A methionine on a helix lies at the heart of this binding site, with a loop aspartate and a short strand nearby. It belongs to the target, a bacterial DUF4258 domain-containing protein, shown here as what may be a single domain. The binder is a nanobody.

Target: MDYRLTRHAIEGLGERSIPLQLVEMVLADPEQQFEEDGLMVYQSRFEGTQGKTYLLRVFVNTAVSPARVVTVYRTSKLNKYWR

Starting nanobody: QVQLQESGGGLVQAGGSLTLSCAVSGLTFSDYVMGWFRQAPGKEREFVAAILTGPSAAYYTDSVKGRFTISRDNAKNTVFLQMNSLKPEDTAVYYCAALRRGQLLGIYDASKYLYWGQGTQVTVSS

Backbone model:
Amino acid sequence: MDYRLTRHAIEGLGERSIPLQLVEMVLADPEQQFEEDGLMVYQSRFEGTQGKTYLLRVFVNTAVSPARVVTVYRTSKLNKYWR
Amino acid sequence: QVQLQESGGGLVQAGGSLTLSCAVSGLTFSDYVMGWFRQAPGKEREFVAAILTGPSAAYYTDSVKGRFTISRDNAKNTVFLQMNSLKPEDTAVYYCAALRRGQLLGIYDASKYLYWGQGTQVTVSS
Repeated sequence: MDYRLTRHAIEGLGERSIPLQLVEMVLADPEQQFEEDGLMVYQSRFEGTQGKTYLLRVFVNTAVSPARVVTVYRTSKLNKYWR
Repeated sequence: QVQLQESGGGLVQAGGSLTLSCAVSGLTFSDYVMGWFRQAPGKEREFVAAILTGPSAAYYTDSVKGRFTISRDNAKNTVFLQMNSLKPEDTAVYYCAALRRGQLLGIYDASKYLYWGQGTQVTVSS
């Protein structure tokens, strides 16, 4: 999938210390993908540096070409967001 | 018990091609990122290529981009490394390795790979 990150998404990666390469890997091979509020969500679990499990959630506007990565965040609340 | 078994190594002249294979058993293959590493005499083991669990998500060290292609056959629990335009600098023992899918941050880091094959020698003569 061809995509670009919005300025908001790029800024969010820096603020949250999320490596761009992790976002790219999740988009290339998501554990789960589904629609939420008009955006596609691509998400996968990963282990952080201290072995704690997080969920990376990547929100993409696929209604444009190239697709736009709008928001990215990680969360430890797997029960809330894991489908 | 997990086993990774490499094959396809050998002696080849510069400019030639080889295909390495790695047969994997004792794990759920679709849960693992598969990688190839190599070690030349007197050097540390270095990353060559990795493929995520999906069929088209592959990553390469710069010196092999455009020459090597990693692929996987999930039905046969096998990962491949097609090596074209081989150079003497590619001479090394090549190792197949498996990384848990959740360890994506460590895809280039040999110390994060949990299972390893015994290695297959590739020798490229000038």

All structures are modelled, and whether an edit helps, hurts or preserves binding is decided by computation rather than measurement. Numbering runs sequentially along each chain, without an antibody scheme. Residues named from P19 to G48, including that methionine, M25, are the target's; those from position 52 upward are the nanobody's, in its CDR2 and CDR3 loops. Each trial edits the current lead, initially the starting nanobody.

Problem: What does L105Y, which puts an aromatic ring in CDR3, do to binding?

Solution: It is predicted to weaken binding severely. L105 rests against the target's L22 and F46, whereas the tyrosine variant cannot be placed reliably on the target. The ring may be too bulky for this greasy spot.

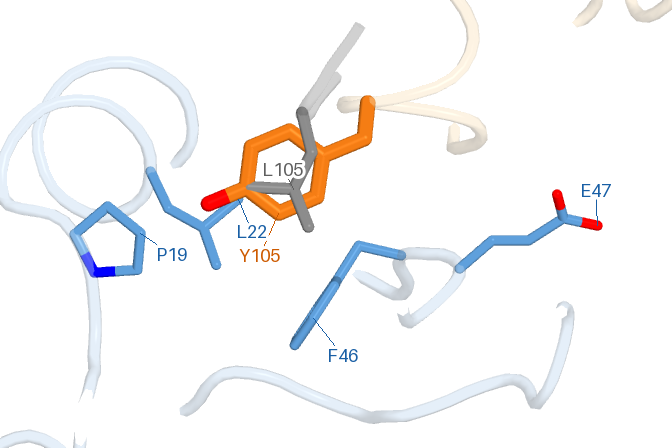
L105Y near the target's P19, L22, F46 and E47, with the old side chain in gray, the new one in orange and target residues in blue. Throughout, dashed lines are the polar contacts of just the one model drawn; a bond that most other predictions lack is treated as absent in the text.

Problem: How does Y108M, further along CDR3, fare?

Solution: Computed binding goes down sharply. Y108 lies against the target's Q21 and hydrogen-bonds to it, and with methionine no trustworthy complex emerges. That bond may matter in this design, though without a structure the cause is uncertain.

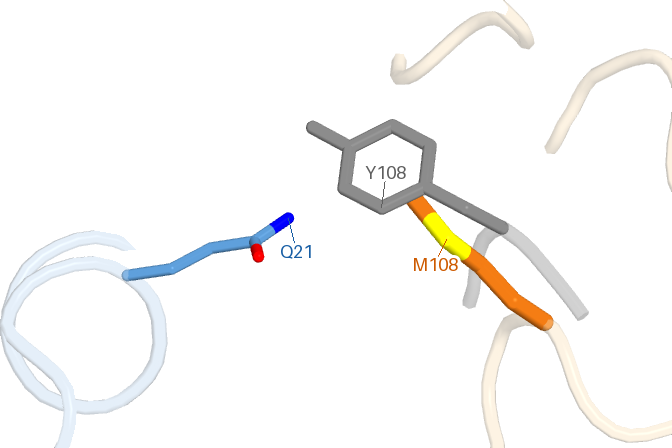
Y108M beside the target's Q21.

Problem: What follows when G102E adds a side chain to CDR3?

Solution: Predicted binding is improved, and G102E enters the current lead. The backbone hydrogen bond to the target's E47 survives, and the glutamate now leans on F46. Nanobody R100 gains a salt bridge to E47, while R101 loses its bond to the D29 backbone. Covering F46, which glycine cannot do, plausibly helps.

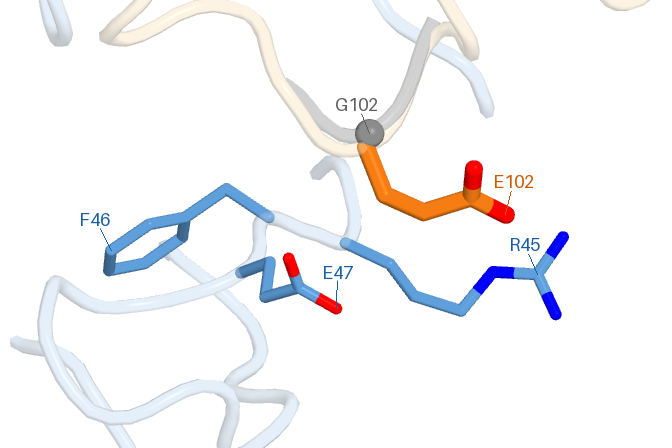
G102E with the target's R45, F46 and E47.

Problem: Does another glycine replacement, G54N in CDR2, make a difference?

Solution: Predicted binding is essentially unchanged, so G54 stays. Asparagine keeps the backbone bond to the target's D29, touches that residue and adds a hydrogen bond to the A28 backbone. Elsewhere L105 reaches G48, but the R100 salt bridge disappears. The gains and the loss may cancel, or may all be minor.

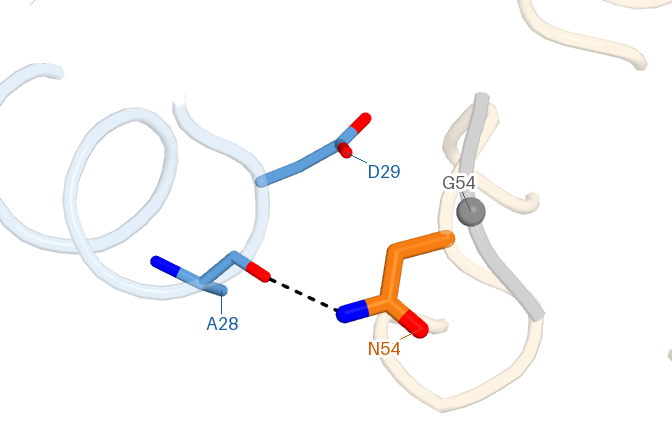
G54N next to the target's A28 and D29.

Problem: What is the effect of shortening a CDR2 side chain with L52V?

Solution: Predicted binding is far weaker. Leucine spans the target's M25 and D29, but valine reaches only D29. G54 also loses its bond to D29 and L104 its contact with L22, despite new D29 contacts from T53, A57 and R101. Valine seems too short to cover M25 and hold its neighbours in place.

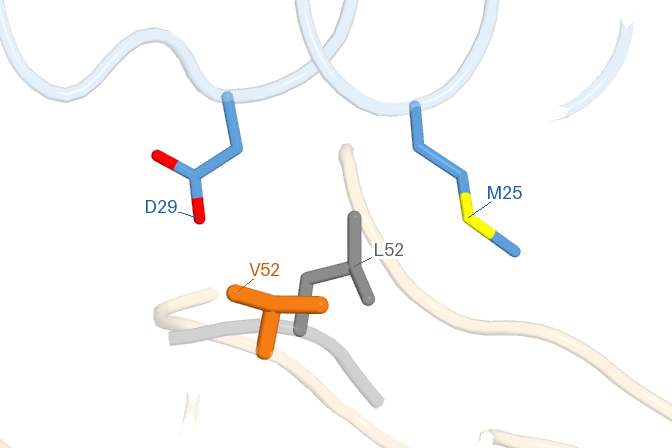
L52V with the target's M25 and D29.

Problem: How does trading a CDR2 ring for an amide, Y59Q, turn out?

Solution: Computed binding goes down, and the tyrosine stays. Glutamine still touches the target's M25 and even adds a hydrogen bond to Q21. A broad ring probably shelters methionine better, and an exposed hydrogen bond often earns little because water competes for it.

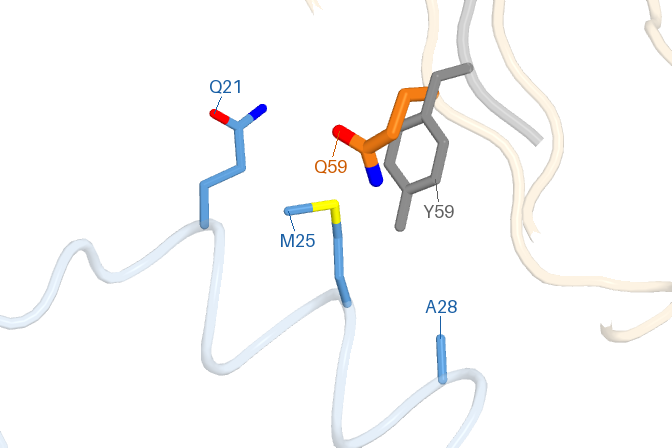
Y59Q near the target's Q21, M25 and A28.

Problem: What happens when E102L swaps charge for hydrocarbon in CDR3?

Solution: The edit is predicted to strengthen binding, and L102 joins the current lead. Leucine keeps the backbone bond to the target's E47 and spreads its contact from F46 to R45 and E47, although Q103 loses its hydrogen bond to E47. Nonpolar cover appears to suit this strand, and removing a negative charge near E47 may also help.

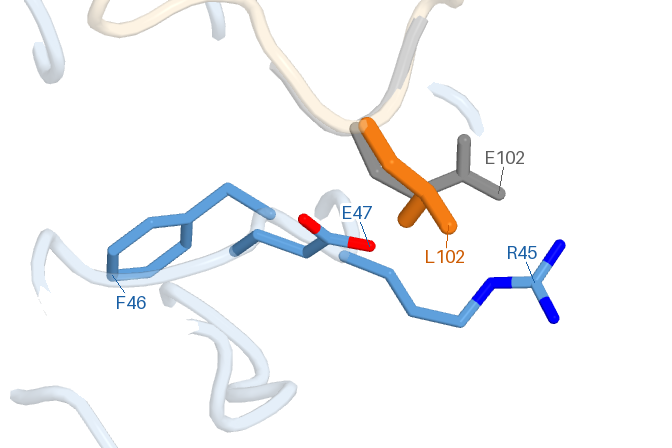
E102L alongside the target's R45, F46 and E47.

Problem: What comes of the smaller CDR3 side chain in L105V?

Solution: Predicted binding is reduced, so the edit is dropped. Valine holds on to the target's L22 but no longer reaches F46. Together with the tyrosine result, this suggests a preference for a medium-sized aliphatic residue.

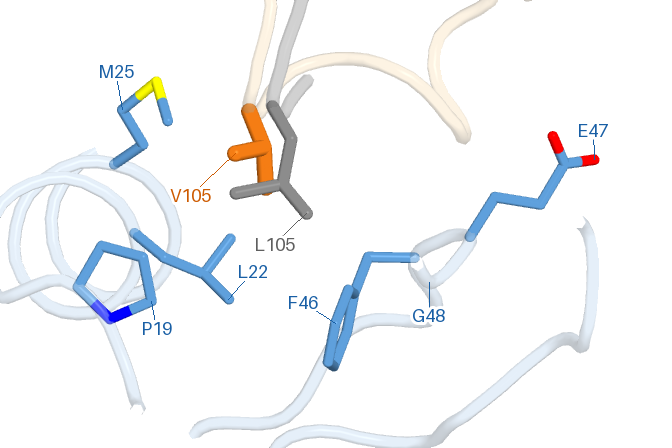
L105V among the target's P19, L22, M25, F46, E47 and G48.

Problem: How does the flexible chain of I107M perform in CDR3?

Solution: Computed binding holds about level, and the current lead stands. Isoleucine sits against the target's M25, while methionine only grazes M25 and Q21. A snug fit here seems to contribute little.

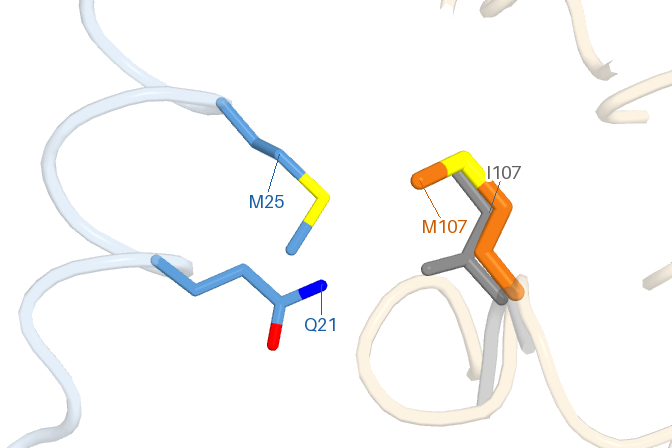
I107M near the target's Q21 and M25.

Problem: What does adding a methyl group through G54A achieve?

Solution: Predicted binding stays much the same, and glycine is retained. Alanine preserves the backbone bond to the target's D29 and adds a side-chain contact with it. As with asparagine, the extra contact brings no evident benefit.

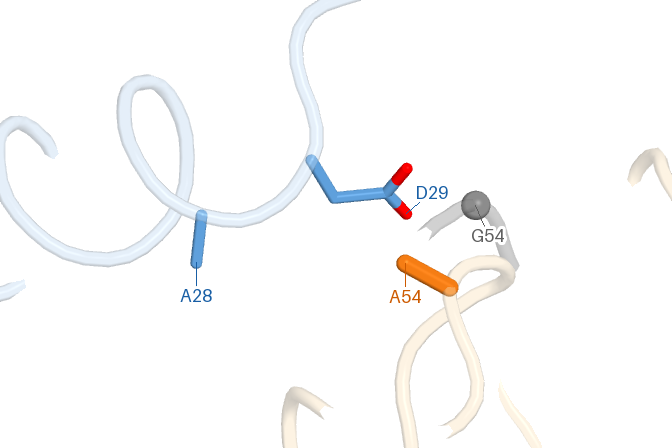
G54A beside the target's A28 and D29.

Problem: Does moving a branch point, as in I107L, matter?

Solution: There is no appreciable change in predicted binding, so I107 remains. Leucine meets the target's M25 just as isoleucine does. The position appears to accept several nonpolar shapes.

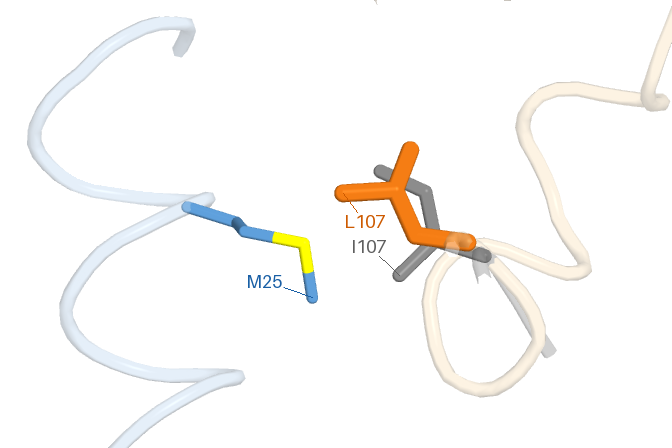
I107L with the target's M25.

Problem: What results when L104R puts a positive charge in CDR3?

Solution: Computed binding goes up, and R104 is carried into the current lead. Leucine touches the target's L22 and M25. Arginine gives up L22 but keeps M25, and it hydrogen-bonds to S44 and the R45 backbone. Its long stem can probably serve as a nonpolar surface while its tip reaches polar partners on the strand.

The surroundings shift too. Q103 regains its bond to E47, and L105 leaves F46 for P19 and Q21. L102 loses its side-chain contact with E47, and Y108 its hydrogen bond to Q21.

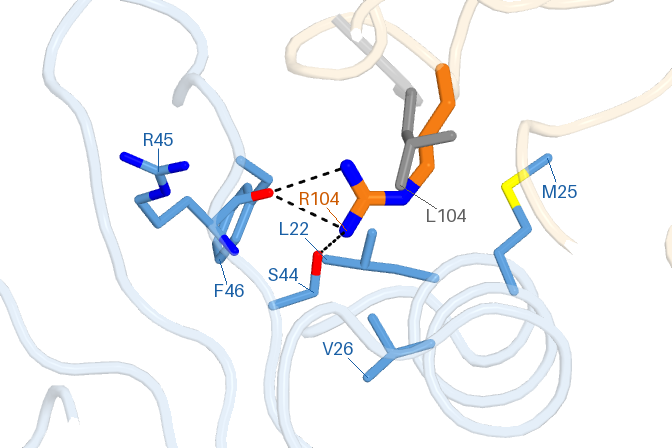
L104R among the target's L22, M25, V26, S44, R45 and F46.

Problem: How does the aromatic side chain of L52F fare in CDR2?

Solution: Predicted binding is greatly reduced, and leucine stays. Phenylalanine still touches the target's M25 and D29, but Y59 comes away from M25 and L105 from P19. R104 abandons the R45 backbone for a salt bridge and a hydrogen bond with D29. The ring likely crowds its neighbours out of position.

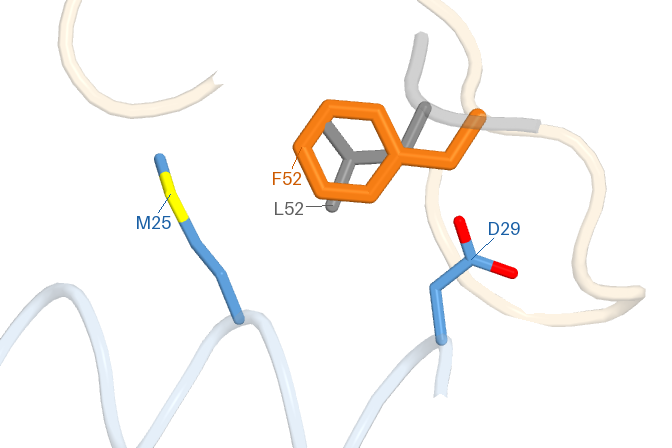
L52F with the target's M25 and D29.

Problem: What does reversing a CDR3 charge with R104D do?

Solution: It is predicted to weaken binding drastically and is discarded. Arginine links the target's M25, S44 and R45, whereas the aspartate variant yields no dependable bound arrangement. Aspartate presumably offers too little reach and nonpolar surface, and it cannot donate hydrogen bonds.

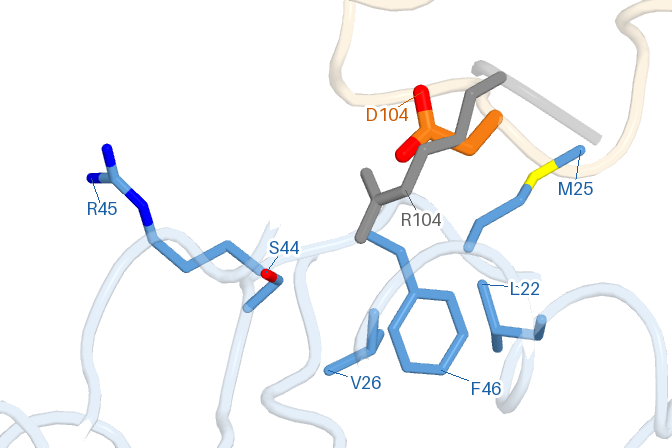
R104D near the target's L22, M25, V26, S44, R45 and F46.

Problem: How does the current lead respond to Y108K in CDR3?

Solution: Predicted binding is about unchanged, and the tyrosine is kept. With R104 present, Y108 only brushes the target's Q21, and lysine makes no lasting contact. The contrast with Y108M suggests that tyrosine matters only while it engages Q21, although the replacements differ as well as the backgrounds.

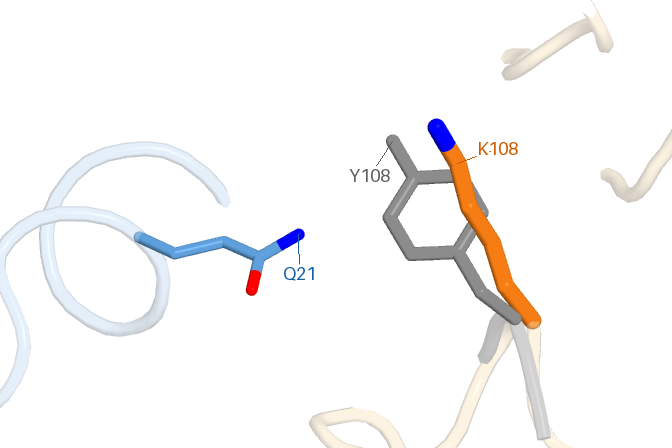
Y108K near the target's Q21.

Problem: What happens with R104K, which exchanges one basic residue for another?

Solution: Predicted binding is weaker, so arginine stays. Lysine retains the target's M25 and the bond to the R45 backbone but misses S44. L105 returns from P19 and Q21 to F46, and Y108 bonds to Q21 again. Charge alone seems insufficient, as arginine's forked tip can bridge partners that lysine does not.

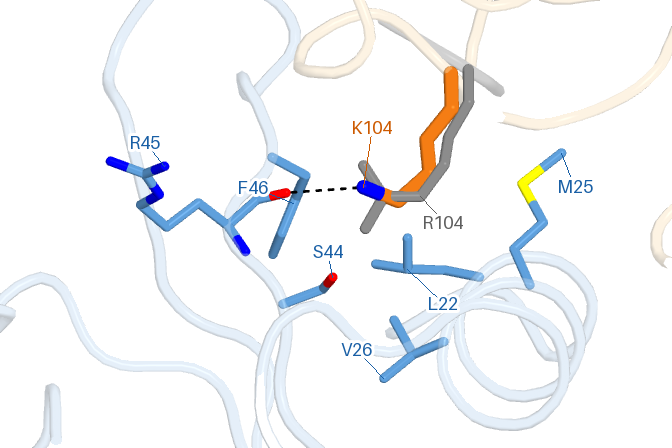
R104K among the target's L22, M25, V26, S44, R45 and F46.

Problem: What is the effect of removing a CDR2 methyl group with T53S?

Solution: Computed binding hardly moves, and T53 remains. Threonine bonds to the target's D29 through both backbone and side chain, while serine keeps only the backbone bond. The side-chain bond therefore looks dispensable.

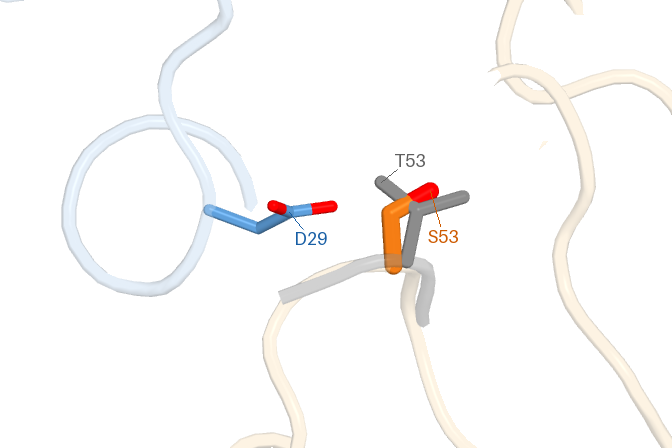
T53S next to the target's D29.

Problem: How does the isomer swap L105I turn out in CDR3?

Solution: Predicted binding is much as before, and the current lead is unaltered. Isoleucine keeps the target's Q21 and L22 but lets go of P19. This fits a preference for leucine-sized residues, though valine and tyrosine were tried before R104 shifted this side chain's contacts.

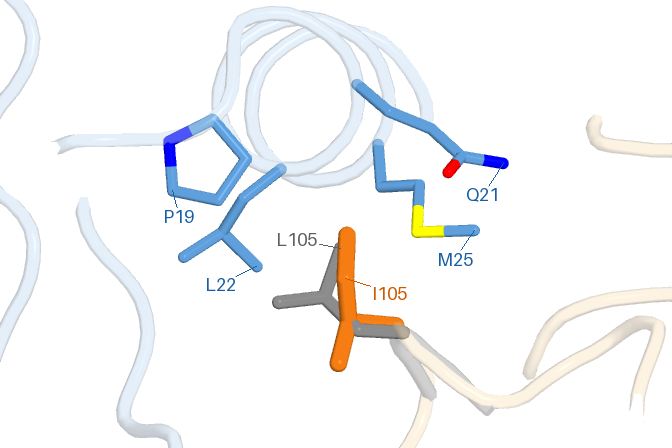
L105I near the target's P19, Q21, L22 and M25.

The best design overall carries G102L+L104R, with the leucine reached by way of glutamate. Its predicted binding is far stronger than the starting nanobody's, and its interface is modelled with confidence.

Final nanobody: QVQLQESGGGLVQAGGSLTLSCAVSGLTFSDYVMGWFRQAPGKEREFVAAILTGPSAAYYTDSVKGRFTISRDNAKNTVFLQMNSLKPEDTAVYYCAALRRLQRLGIYDASKYLYWGQGTQVTVSS

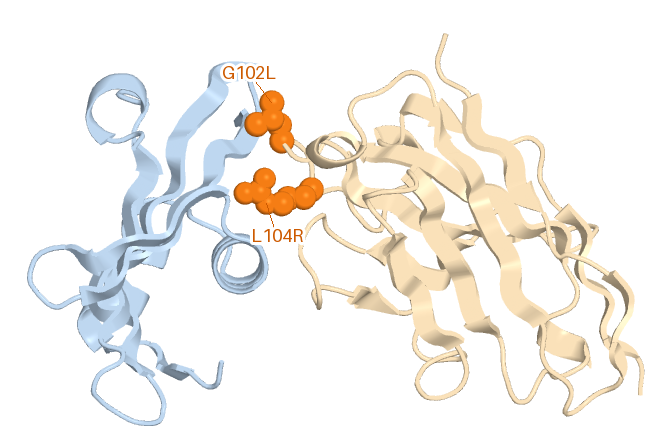
The whole final complex, with the target in pale blue, the nanobody in pale orange and the side chains of G102L+L104R as orange spheres.

For this target, the predictions favor a binder that surrounds M25 with nonpolar surface while gripping the neighbouring strand. Around M25, they favor leucine at nanobody position 52 and tyrosine over glutamine at 59. Along the strand, they favor leucine at 102, covering R45 and F46 while its backbone bonds to E47, and arginine at 104, reaching past M25 to S44 and the R45 backbone. Position 105 does best with leucine or isoleucine against L22.

Positions 53 and 54 hold D29 through their backbones and tolerate the small side chains tried, while 107 accepts isoleucine, leucine or methionine. Tyrosine at 108 seems worth keeping wherever it bonds to Q21. The predictions argue against shrinking 52 or 105 to valine, putting an aromatic ring at either, or replacing R104 with lysine or, above all, aspartate.